The starting design is a nanobody set against a gamma-glutamylcyclotransferase from Methylococcaceae. What is described here as an effect on binding is a prediction, since structures and outcomes alike are computed rather than measured.

Target sequence: MPLNLNRLFVYGSLKRGTDHPMHKRMLRFCSFLEPARMQGYLYQLEGYPGAVQTGDDQWIQGELYRIEQAVGLFDLLDGYEECSKAFKPPHEYTREAIEVITESGQQLRAWVYLYNFSITGRQRIASGCY

Starting nanobody: QVQLVETGGGLVQAGGSLRLSCAASGNTSGITRMGWYRQAPGKQRELVAAIFGNGFILYADSVQGRFTISRDNAKNAVYLQMNSLTPEDTAVYFCNAKAKYYEGPVYARLYWGQGTQVTVSS

Co-folded model of the target and the binder:
């Protein structure tokens, strides 16, 4: 395991081109590297997506970022995802280090916000693209 | 269930101010986030401002420095003070709340108000 894990994988409103203000805010602490993918199922929730990790041949398309300032980034994103200590557990999202595959074919570990509540009755986004 | 009711919309001249109010009622104990979205004709609904349970506040770039969100926890109400309005701020403004419930299976819900029209004339 790397001593200092410095990659972030995003698959929803934090991606480039979404016009979401959080994208600009997180760029104070990280920079875009390249497209990437993770094994998982992507679900449509209450107008926002959630990723559930799997070993199946199902893929979520997203973006990989290099983390420049981890404390600032995670203070921001854990608050936005409501999984910091200020929020009552269990949390809807949890931040986990998982395997991703970059567009260039490199396999590496990245931080990802994974969905942690029940997906019963939720619609799967079969394309894996939000 | 949570009901959200917006008030304070209307017609205002450019450079003017408006204050929107949103009151939440019903099962409000689980609310972790309240905020404002807006939708102009032919545009997608966009985030304007949100206030989170940990005190974090997020603004869209287009309103930063002109709009101020605040919350009255005792009333389960959120407010949007809109200053230095321009015609580009013309939209229907929607109150929004996110709630999490821990009785039985844990789940999250997103609630919307009916919207209030804000029109900024040149």
């Amino acid at each position: 395991m790397p001593l200092n894990l410095n990659r972030l994988f995003v698959y929803g409103s934090l991606k480039r081109g979404t016009d979401h203000p959080m994208h600009k805010r997180m760029l104070r602490f990280c920079s875009f590297l390249e497209p990437a993918r993770m094994q998982g199922y992507l679900y449509q929730l209450e107008g926002y997506p959630g990723a559930v990790q799997t070993g199946d041949d199902q893929w979520i398309q997203g973006e990989l970022y290099r983390i420049e300032q981890a404390v600032g980034l995670f203070d921001l994103l854990d608050g936005y995802e409501e999984c910091s200590k200020a929020f009552k557990p269990p949390h809807e999202y949890t931040r986990e280090a998982i395997e991703v595959i970059t567009e260039s074919g490199q396999q590496l570990r990245a931080w990802v916000y994974l969905y942690n509540f029940s997906i019963t009755g939720r619609q799967r986004i079969a394309s894996g693209c939000y | 269930q949570v009901q959200l009711v917006e008030t304070g919309g209307g017609l205002v001249q450019a450079g003017g101010s408006l204050r929107l109010s949103c009151a939440a009622s019903g099962n409000t104990s689980g609310i972790t986030r309240m905020g404002w979205y807006r939708q102009a004709p032919g545009k997608q609904r966009e985030l304007v401002a949100a206030i989170f349970g940990n005190g974090f506040i997020l603004y869209a770039d287009s309103v930063q420095g002109r709009f101020t969100i605040s919350r009255d926890n005792a009333k389960n109400a959120v407010y949007l003070q809109m200053n230095s309005l321009t015609p580009e701020d013309t939209a229907v403004y929607f109150c929004n709340a996110k709630a999490k419930y821990y009785e039985g299976p844990v789940y999250a819900r997103l609630y919307w108000g009916q919207g209030t029209q804000v029109t900024v004339s040149s």

Residues are numbered sequentially along each chain, without an antibody numbering scheme. The nanobody lays its CDR2 and nearby framework against a helical patch of the target that includes P21, M22, K24, R25, L76 and Y80. Its CDR3 reaches across target loops carrying E46, Y48, K88, P90, E92 and F117. Between these regions lies the target's E82, approached by all three CDRs. Each mutant is made from the running best, initially this design, and compared with it.

## Mutant 1: F56Y

The binder's F56, in CDR2, rests against M22, R25 and L76 of the target, and the swap adds a hydroxyl to its ring. The modelled interaction gets weaker, so the starting design stays.

Y56 keeps the contacts with M22 and L76 and forms a hydrogen bond to R25. A polar group gives up water when it enters an interface, and the new bond may not repay that cost. The longer side chain may also fit less comfortably.

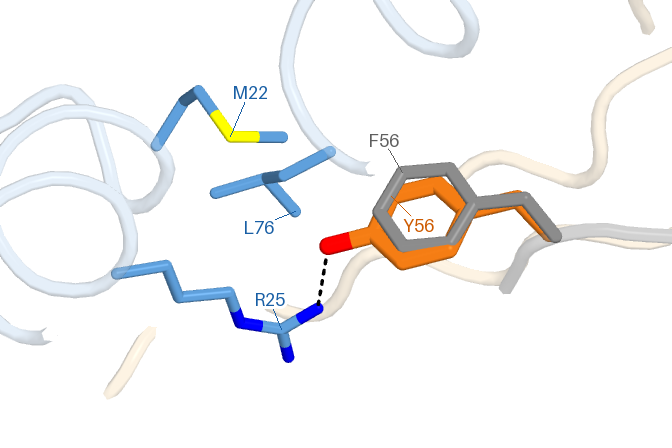
F56Y beside target M22, R25 and L76, with the old side chain in gray, the new one in orange and the target's residues in blue. Only one of the repeated predictions is pictured each time, with dashes for its possible hydrogen bonds; the text goes by what most predictions agree on, which may be fewer bonds.

## Mutant 2: L58D

This swap puts a short acid in place of CDR2's L58, which nestles among the target's P21, M22, R25 and Y80. The result is a much weaker modelled interaction, and L58 is kept.

The mutant cannot be placed on the target with confidence, so its contacts are unknown. Although R25 could in principle pair with aspartate, the rest of this patch is largely nonpolar. Losing leucine's fit while burying a charge is the likely problem.

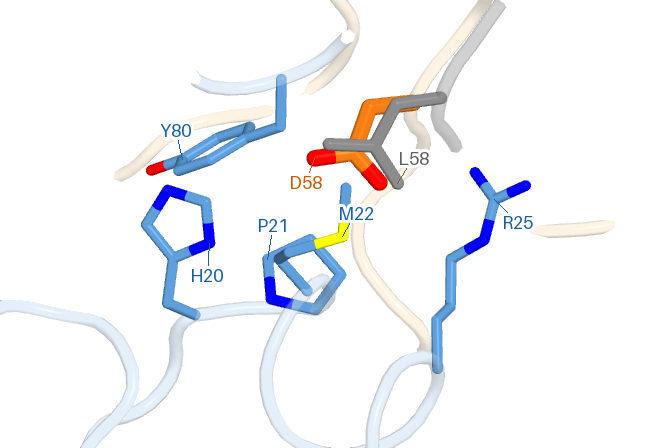
L58D with target H20, P21, M22, R25 and Y80.

## Mutant 3: L110D

In CDR3, L110 lies against the target's E46. With aspartate in its place, the modelled interaction gets far weaker, and the swap is dropped.

No reliable binding arrangement emerges. A glutamate has a short hydrocarbon stem on which leucine can lean, whereas aspartate probably loses that contact and brings one negative charge up to another.

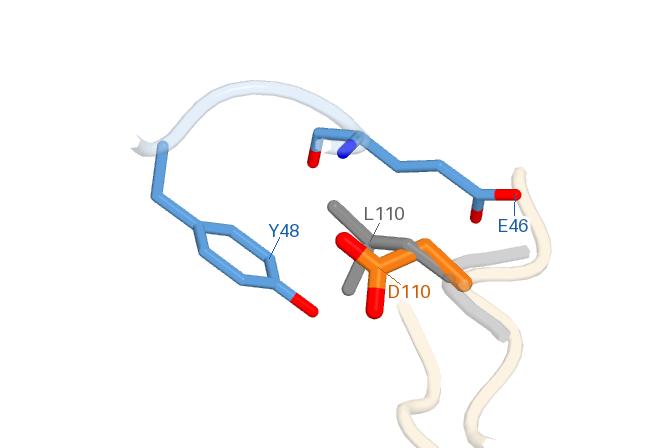
L110D with target E46 and Y48.

## Mutant 4: T32F

T32, in CDR1, makes a hydrogen bond to the target's E82, and here it becomes phenylalanine. The modelled interaction weakens sharply, leaving the running best unchanged.

Where this mutant would sit is uncertain. Phenylalanine has no hydroxyl to offer the carboxylate, and its ring may be too large for a space that threonine occupies.

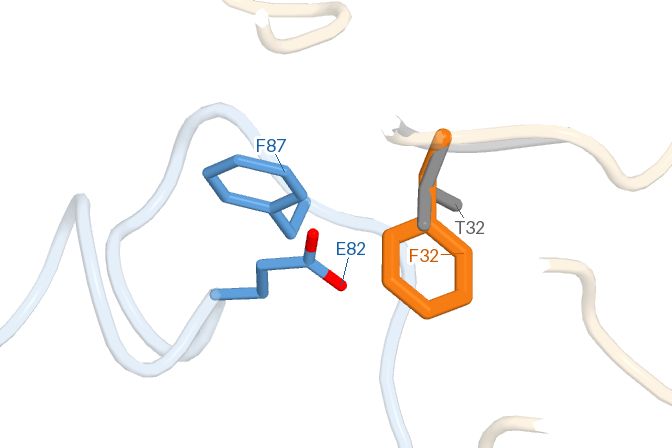
T32F with target E82 and F87, the mutant laid onto the earlier design's pose.

## Mutant 5: R33Y

The next CDR1 residue, R33, forms a salt bridge with the target's E82. Exchanging it for tyrosine makes the modelled interaction much weaker, and arginine stays.

The prediction settles on no dependable pose. Tyrosine can donate a hydrogen bond, but it lacks arginine's charge and flexibility. The swap plausibly removes an electrostatic anchor while forcing a rigid ring into its place.

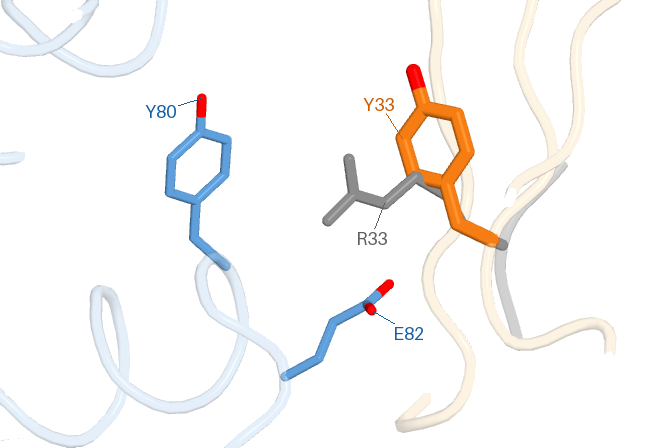
R33Y with target Y80 and E82.

## Mutant 6: L110N

The CDR3 leucine that leans on the target's E46 now becomes asparagine, which is polar but uncharged. The modelled interaction gets weaker, and the mutant is set aside.

N110 still touches E46 and adds hydrogen bonds to it that involve backbone atoms. Elsewhere, the binder's N54 reaches target A86, and its K100 trades a salt bridge with E82 for hydrogen bonds to the backbone of K88 and P90. The loss is smaller than with aspartate, consistent with the absence of charge repulsion, but the added bonds apparently do not replace leucine's nonpolar surface.

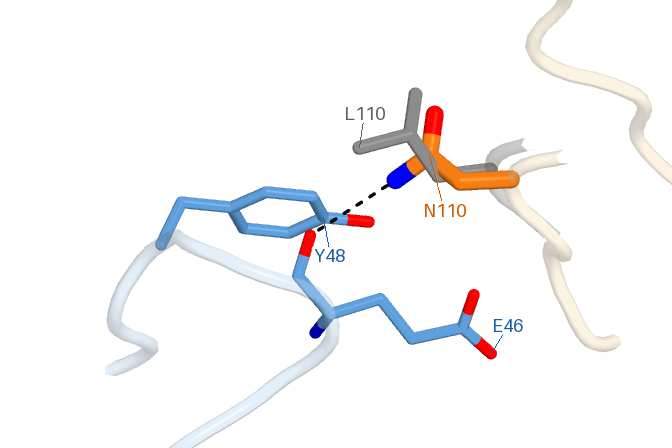
L110N with target E46 and Y48.

## Mutant 7: L110S

Serine, smaller than asparagine, takes the place of the binder's L110 beside target E46. A weaker modelled interaction follows, so leucine remains.

The nanobody adopts a different pose, in which S110 makes a hydrogen bond to the target's E82. That bond belongs to a rearranged complex and cannot be read as an addition to the original interface. Taken together, the aspartate, asparagine and serine mutants suggest that a substantial nonpolar side chain helps to seat this part of CDR3.

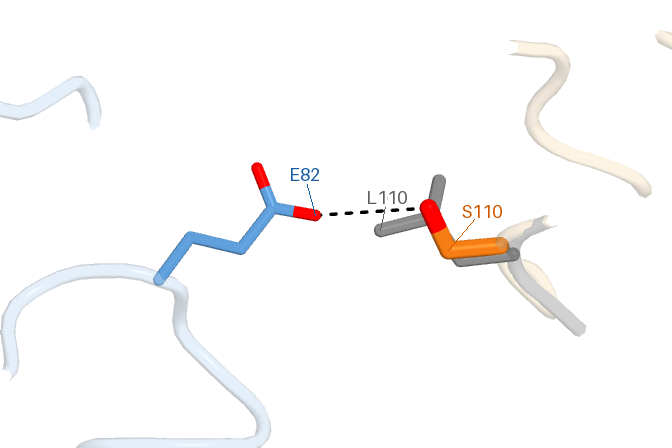
L110S with target E82, the old binder laid onto the new pose.

## Mutant 8: I57E

I57 lies between two contacting residues of CDR2 but only grazes the target's R25. When it becomes glutamate, the modelled interaction is essentially unchanged, and the swap is not carried forward.

E57 remains just as peripheral and forms no salt bridge with R25. An opposite charge in the neighbourhood seems to bring little unless the side chain is positioned to reach it.

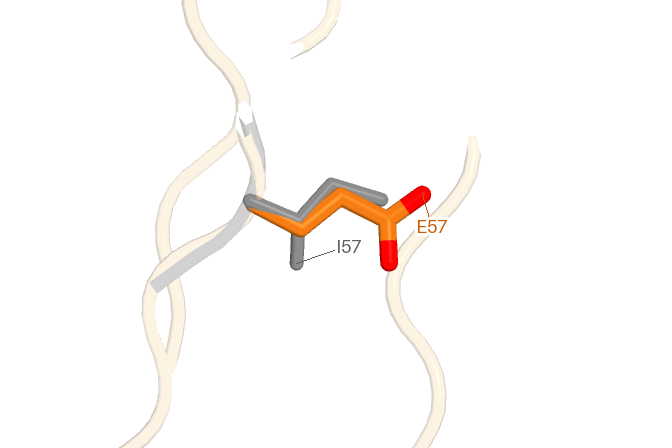
I57E, with no target residue close enough to be drawn.

## Mutant 9: L58Y

Tyrosine replaces the CDR2 leucine that sits among target P21, M22, R25 and Y80. The modelled interaction becomes far weaker, and the starting design remains the running best.

No trustworthy pose is found. An aromatic ring might seem suited to such neighbours, but it is longer and flatter than leucine. Since aspartate also fares badly here, the site probably selects for both nonpolar character and moderate size.

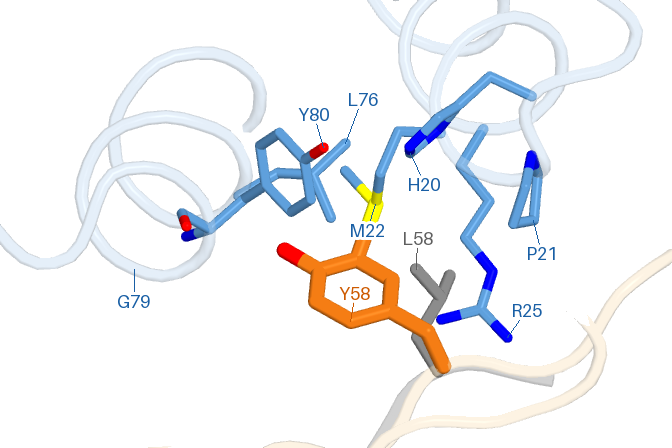
L58Y with target residues including P21, M22, R25 and Y80.

## Mutant 10: R33V

Here the CDR1 arginine that pairs with target E82 is cut back to valine. This weakens the modelled interaction, and R33 is retained.

V33 touches E82 without being able to answer its charge, while the binder's K98 picks up a salt bridge to that glutamate. This partial compensation, along with valine's small size, may explain why the loss is milder than with tyrosine. Both mutants point to the value of a positive charge at position 33.

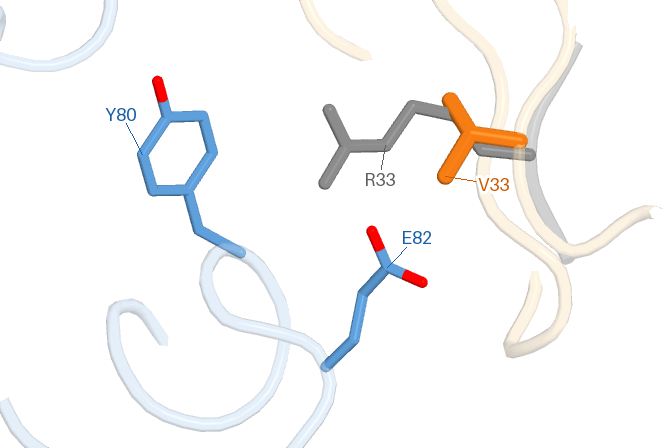
R33V with target Y80 and E82.

## Mutant 11: G53I

G53, in CDR2, has no side chain and only brushes the target's F87. With isoleucine there, the modelled interaction gets stronger, and G53I becomes the running best.

I53 packs against F87, and at a distance the binder's L110 gains contact with target Y48. The likely benefit is that a branched hydrocarbon covers aromatic surface that glycine left open, with no existing side-chain contact sacrificed. Replacing glycine may also make the loop less flexible.

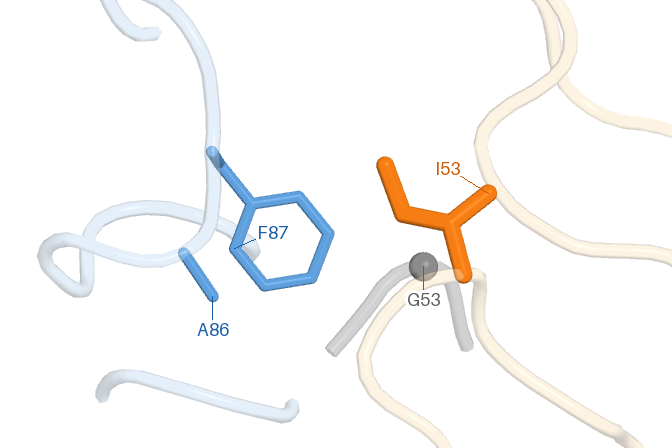
G53I with target A86 and F87.

## Mutant 12: A108K

On the G53I background, lysine replaces A108, a small CDR3 residue touching the target's F117. The modelled interaction is far weaker for it, so alanine stays.

The mutant has no convincing placement on the target. Although the acidic E46 and E92 are in the vicinity, so are aromatic rings and the positive R122. A long, charged side chain may simply find no suitable room.

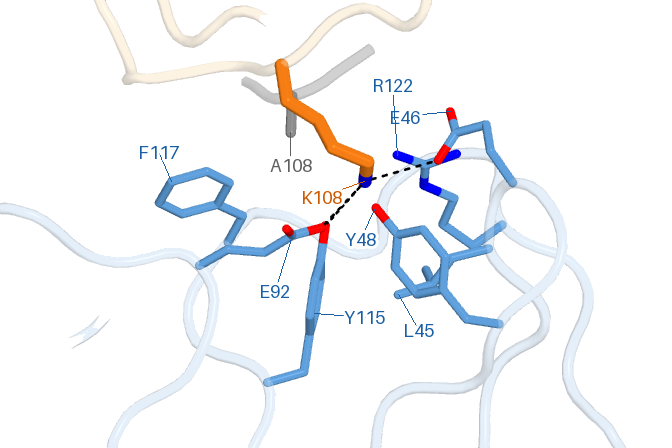
A108K with target residues including E46, Y48, E92, F117 and R122.

## Mutant 13: Y102D

The binder's Y102, in CDR3, lies against target K88 and P90 and makes a hydrogen bond to the backbone of K88. Aspartate at this position gives a weaker modelled interaction and is not adopted.

D102 keeps no steady contact with the target, despite the nearby lysine. The binder's K100 gives up its salt bridge with E82 to touch F117 and bond to the backbone of K88 and P90. That shift apparently cannot make up for the lost ring, whose flat face is a natural partner for proline.

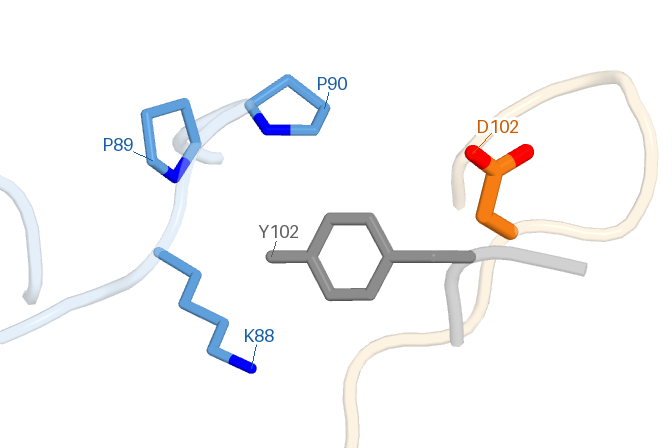
Y102D with target K88, P89 and P90.

## Mutant 14: F56L

In the running best, CDR2's F56 contacts the target's M22 and L76. Swapping it for leucine strengthens the modelled interaction, making G53I/F56L the running best.

L56 packs against target Y80 instead, and the interface adjusts around it. The binder's K98 gains contact with E82, and its K100 exchanges the E82 salt bridge for hydrogen bonds to the backbone of K88 and P90. Binder L58 loses touch with P21, as does A108 with F117. The smaller side chain may let the nanobody settle more comfortably, though no single contact explains the gain. The same K100 shift also occurs in mutants that fare worse.

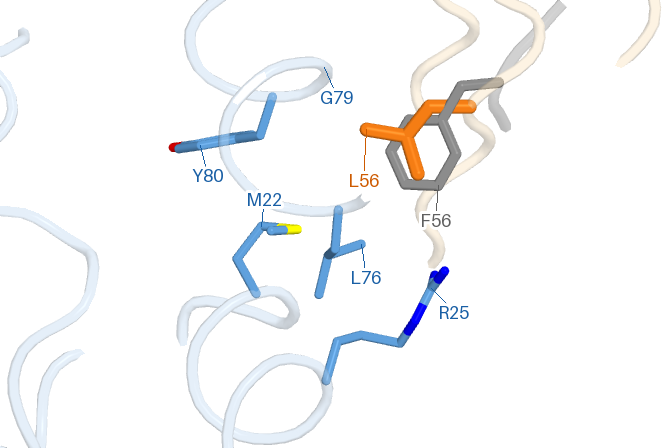
F56L with target M22, R25, L76, G79 and Y80.

## Mutant 15: L56Y

The newly placed L56, resting on target Y80, is changed to tyrosine. The modelled interaction gets much weaker, and leucine is kept.

This time tyrosine yields no reliable pose, although it had one in the starting background. The two tyrosine mutants differ only at position 53, so context may matter. In both cases, a long ring with a polar tip seems a poorer match for this patch than a purely nonpolar side chain.

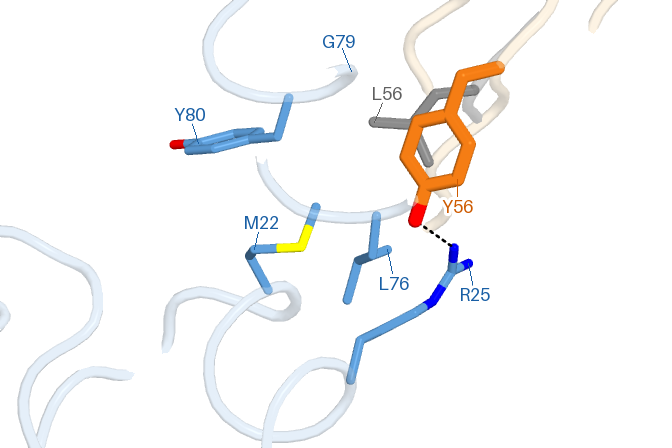
L56Y with target M22, R25, L76, G79 and Y80.

## Mutant 16: K98Y

K98, in CDR3, now forms salt bridges with both E82 and E92 of the target. Its swap to tyrosine leaves the modelled interaction far weaker, so the running best stands.

Y98 looks well connected, with hydrogen bonds to target Y48 and E92 and packing against Y48 and E82. The binder's K100 returns to E82, abandoning F117 and the backbone of K88 and P90. The likely lesson is that a neutral ring, however well it appears to fit, cannot replace a positive charge between two carboxylates.

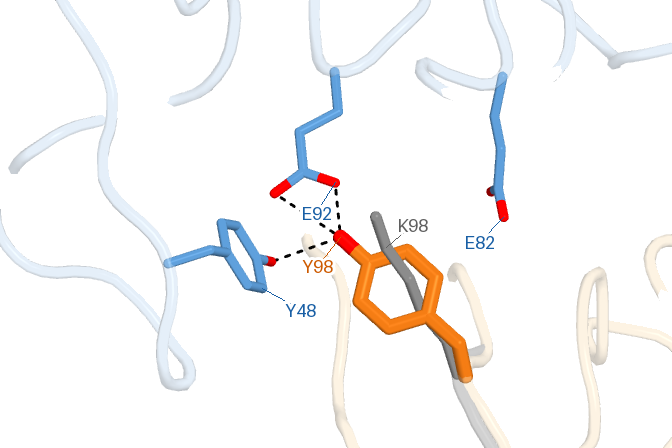
K98Y with target Y48, E82 and E92.

## Mutant 17: K100V

CDR3's K100 touches the target's F117 and makes hydrogen bonds to the backbone of K88 and P90. Valine takes its place, and the modelled interaction gets stronger. G53I/F56L/K100V is the new running best.

V100 keeps the F117 contact and gives up the hydrogen bonds. Unlike K98, this lysine has no acidic partner in the preceding design, so its bonds may not have covered the cost of shedding water and immobilising a long side chain. Valine offers compact nonpolar surface without those burdens.

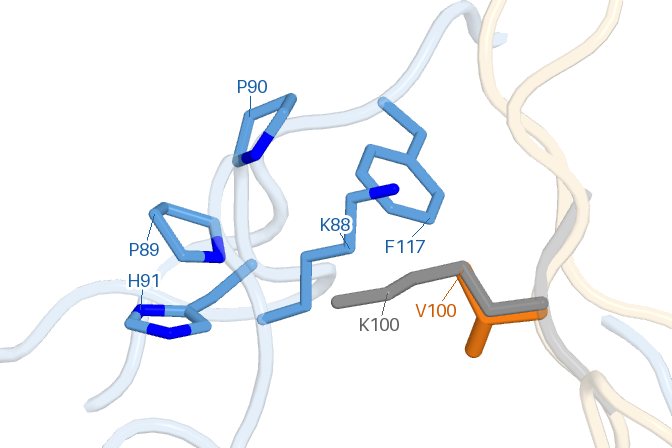
K100V with target K88, P89, P90, H91 and F117.

## Mutant 18: N54P

N54, in CDR2, lies against the target's F87 and is swapped for proline. The modelled interaction weakens, and asparagine is retained.

P54 touches both A86 and F87, but the neighbouring I53 loses its hold on F87. The binder's R109 also comes close to the like-charged R122 of the target. Proline's restricted backbone may reshape the loop, undoing the contact that G53I introduced.

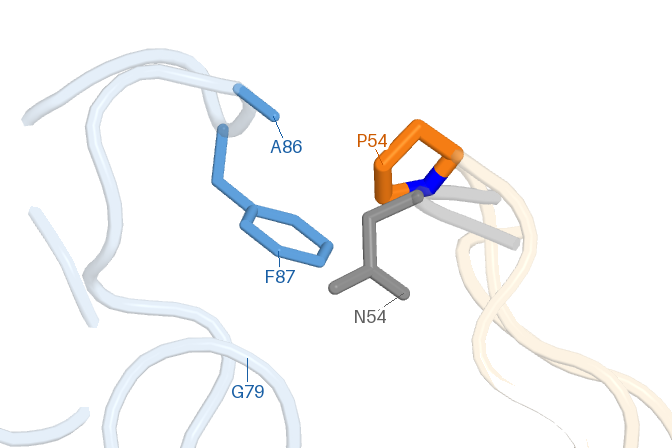
N54P with target G79, A86 and F87.

## What this target asks of a binder

The best design overall is G53I/F56L/K100V. Its modelled interaction is far stronger than that of the starting nanobody, and its interface is predicted with confidence.

Final nanobody: QVQLVETGGGLVQAGGSLRLSCAASGNTSGITRMGWYRQAPGKQRELVAAIFINGLILYADSVQGRFTISRDNAKNAVYLQMNSLTPEDTAVYFCNAKAVYYEGPVYARLYWGQGTQVTVSS

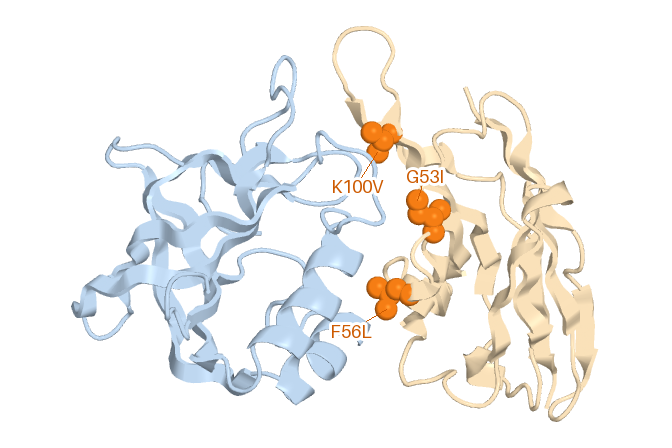
The final complex, with the target in pale blue, the binder in pale orange and the side chains changed by G53I/F56L/K100V as orange spheres.

The predictions favor positive charge where it meets the target's acids directly: binder R33 against E82, and K98 between E82 and E92, supported by the hydrogen bond from T32 to E82. Around this centre they favor aliphatic side chains of moderate size, with binder I53 on F87, L56 on Y80, L58 on M22 and Y80, V100 on F117 and L110 on E46. Binder Y102 supplies a useful ring against the target's K88, P89 and P90. The binder's L47, F52, D61 and V106 also make contact, but their importance is untested.

The predictions disfavor large aromatic replacements at binder positions 32, 33, 56, 58 and 98, aspartate at 58 or 102, small polar or acidic residues at 110, lysine at 108 and proline at 54. Extra hydrogen bonds are a poor guide on this surface, where the better designs keep the central salt bridges and surround them with nonpolar side chains that fit.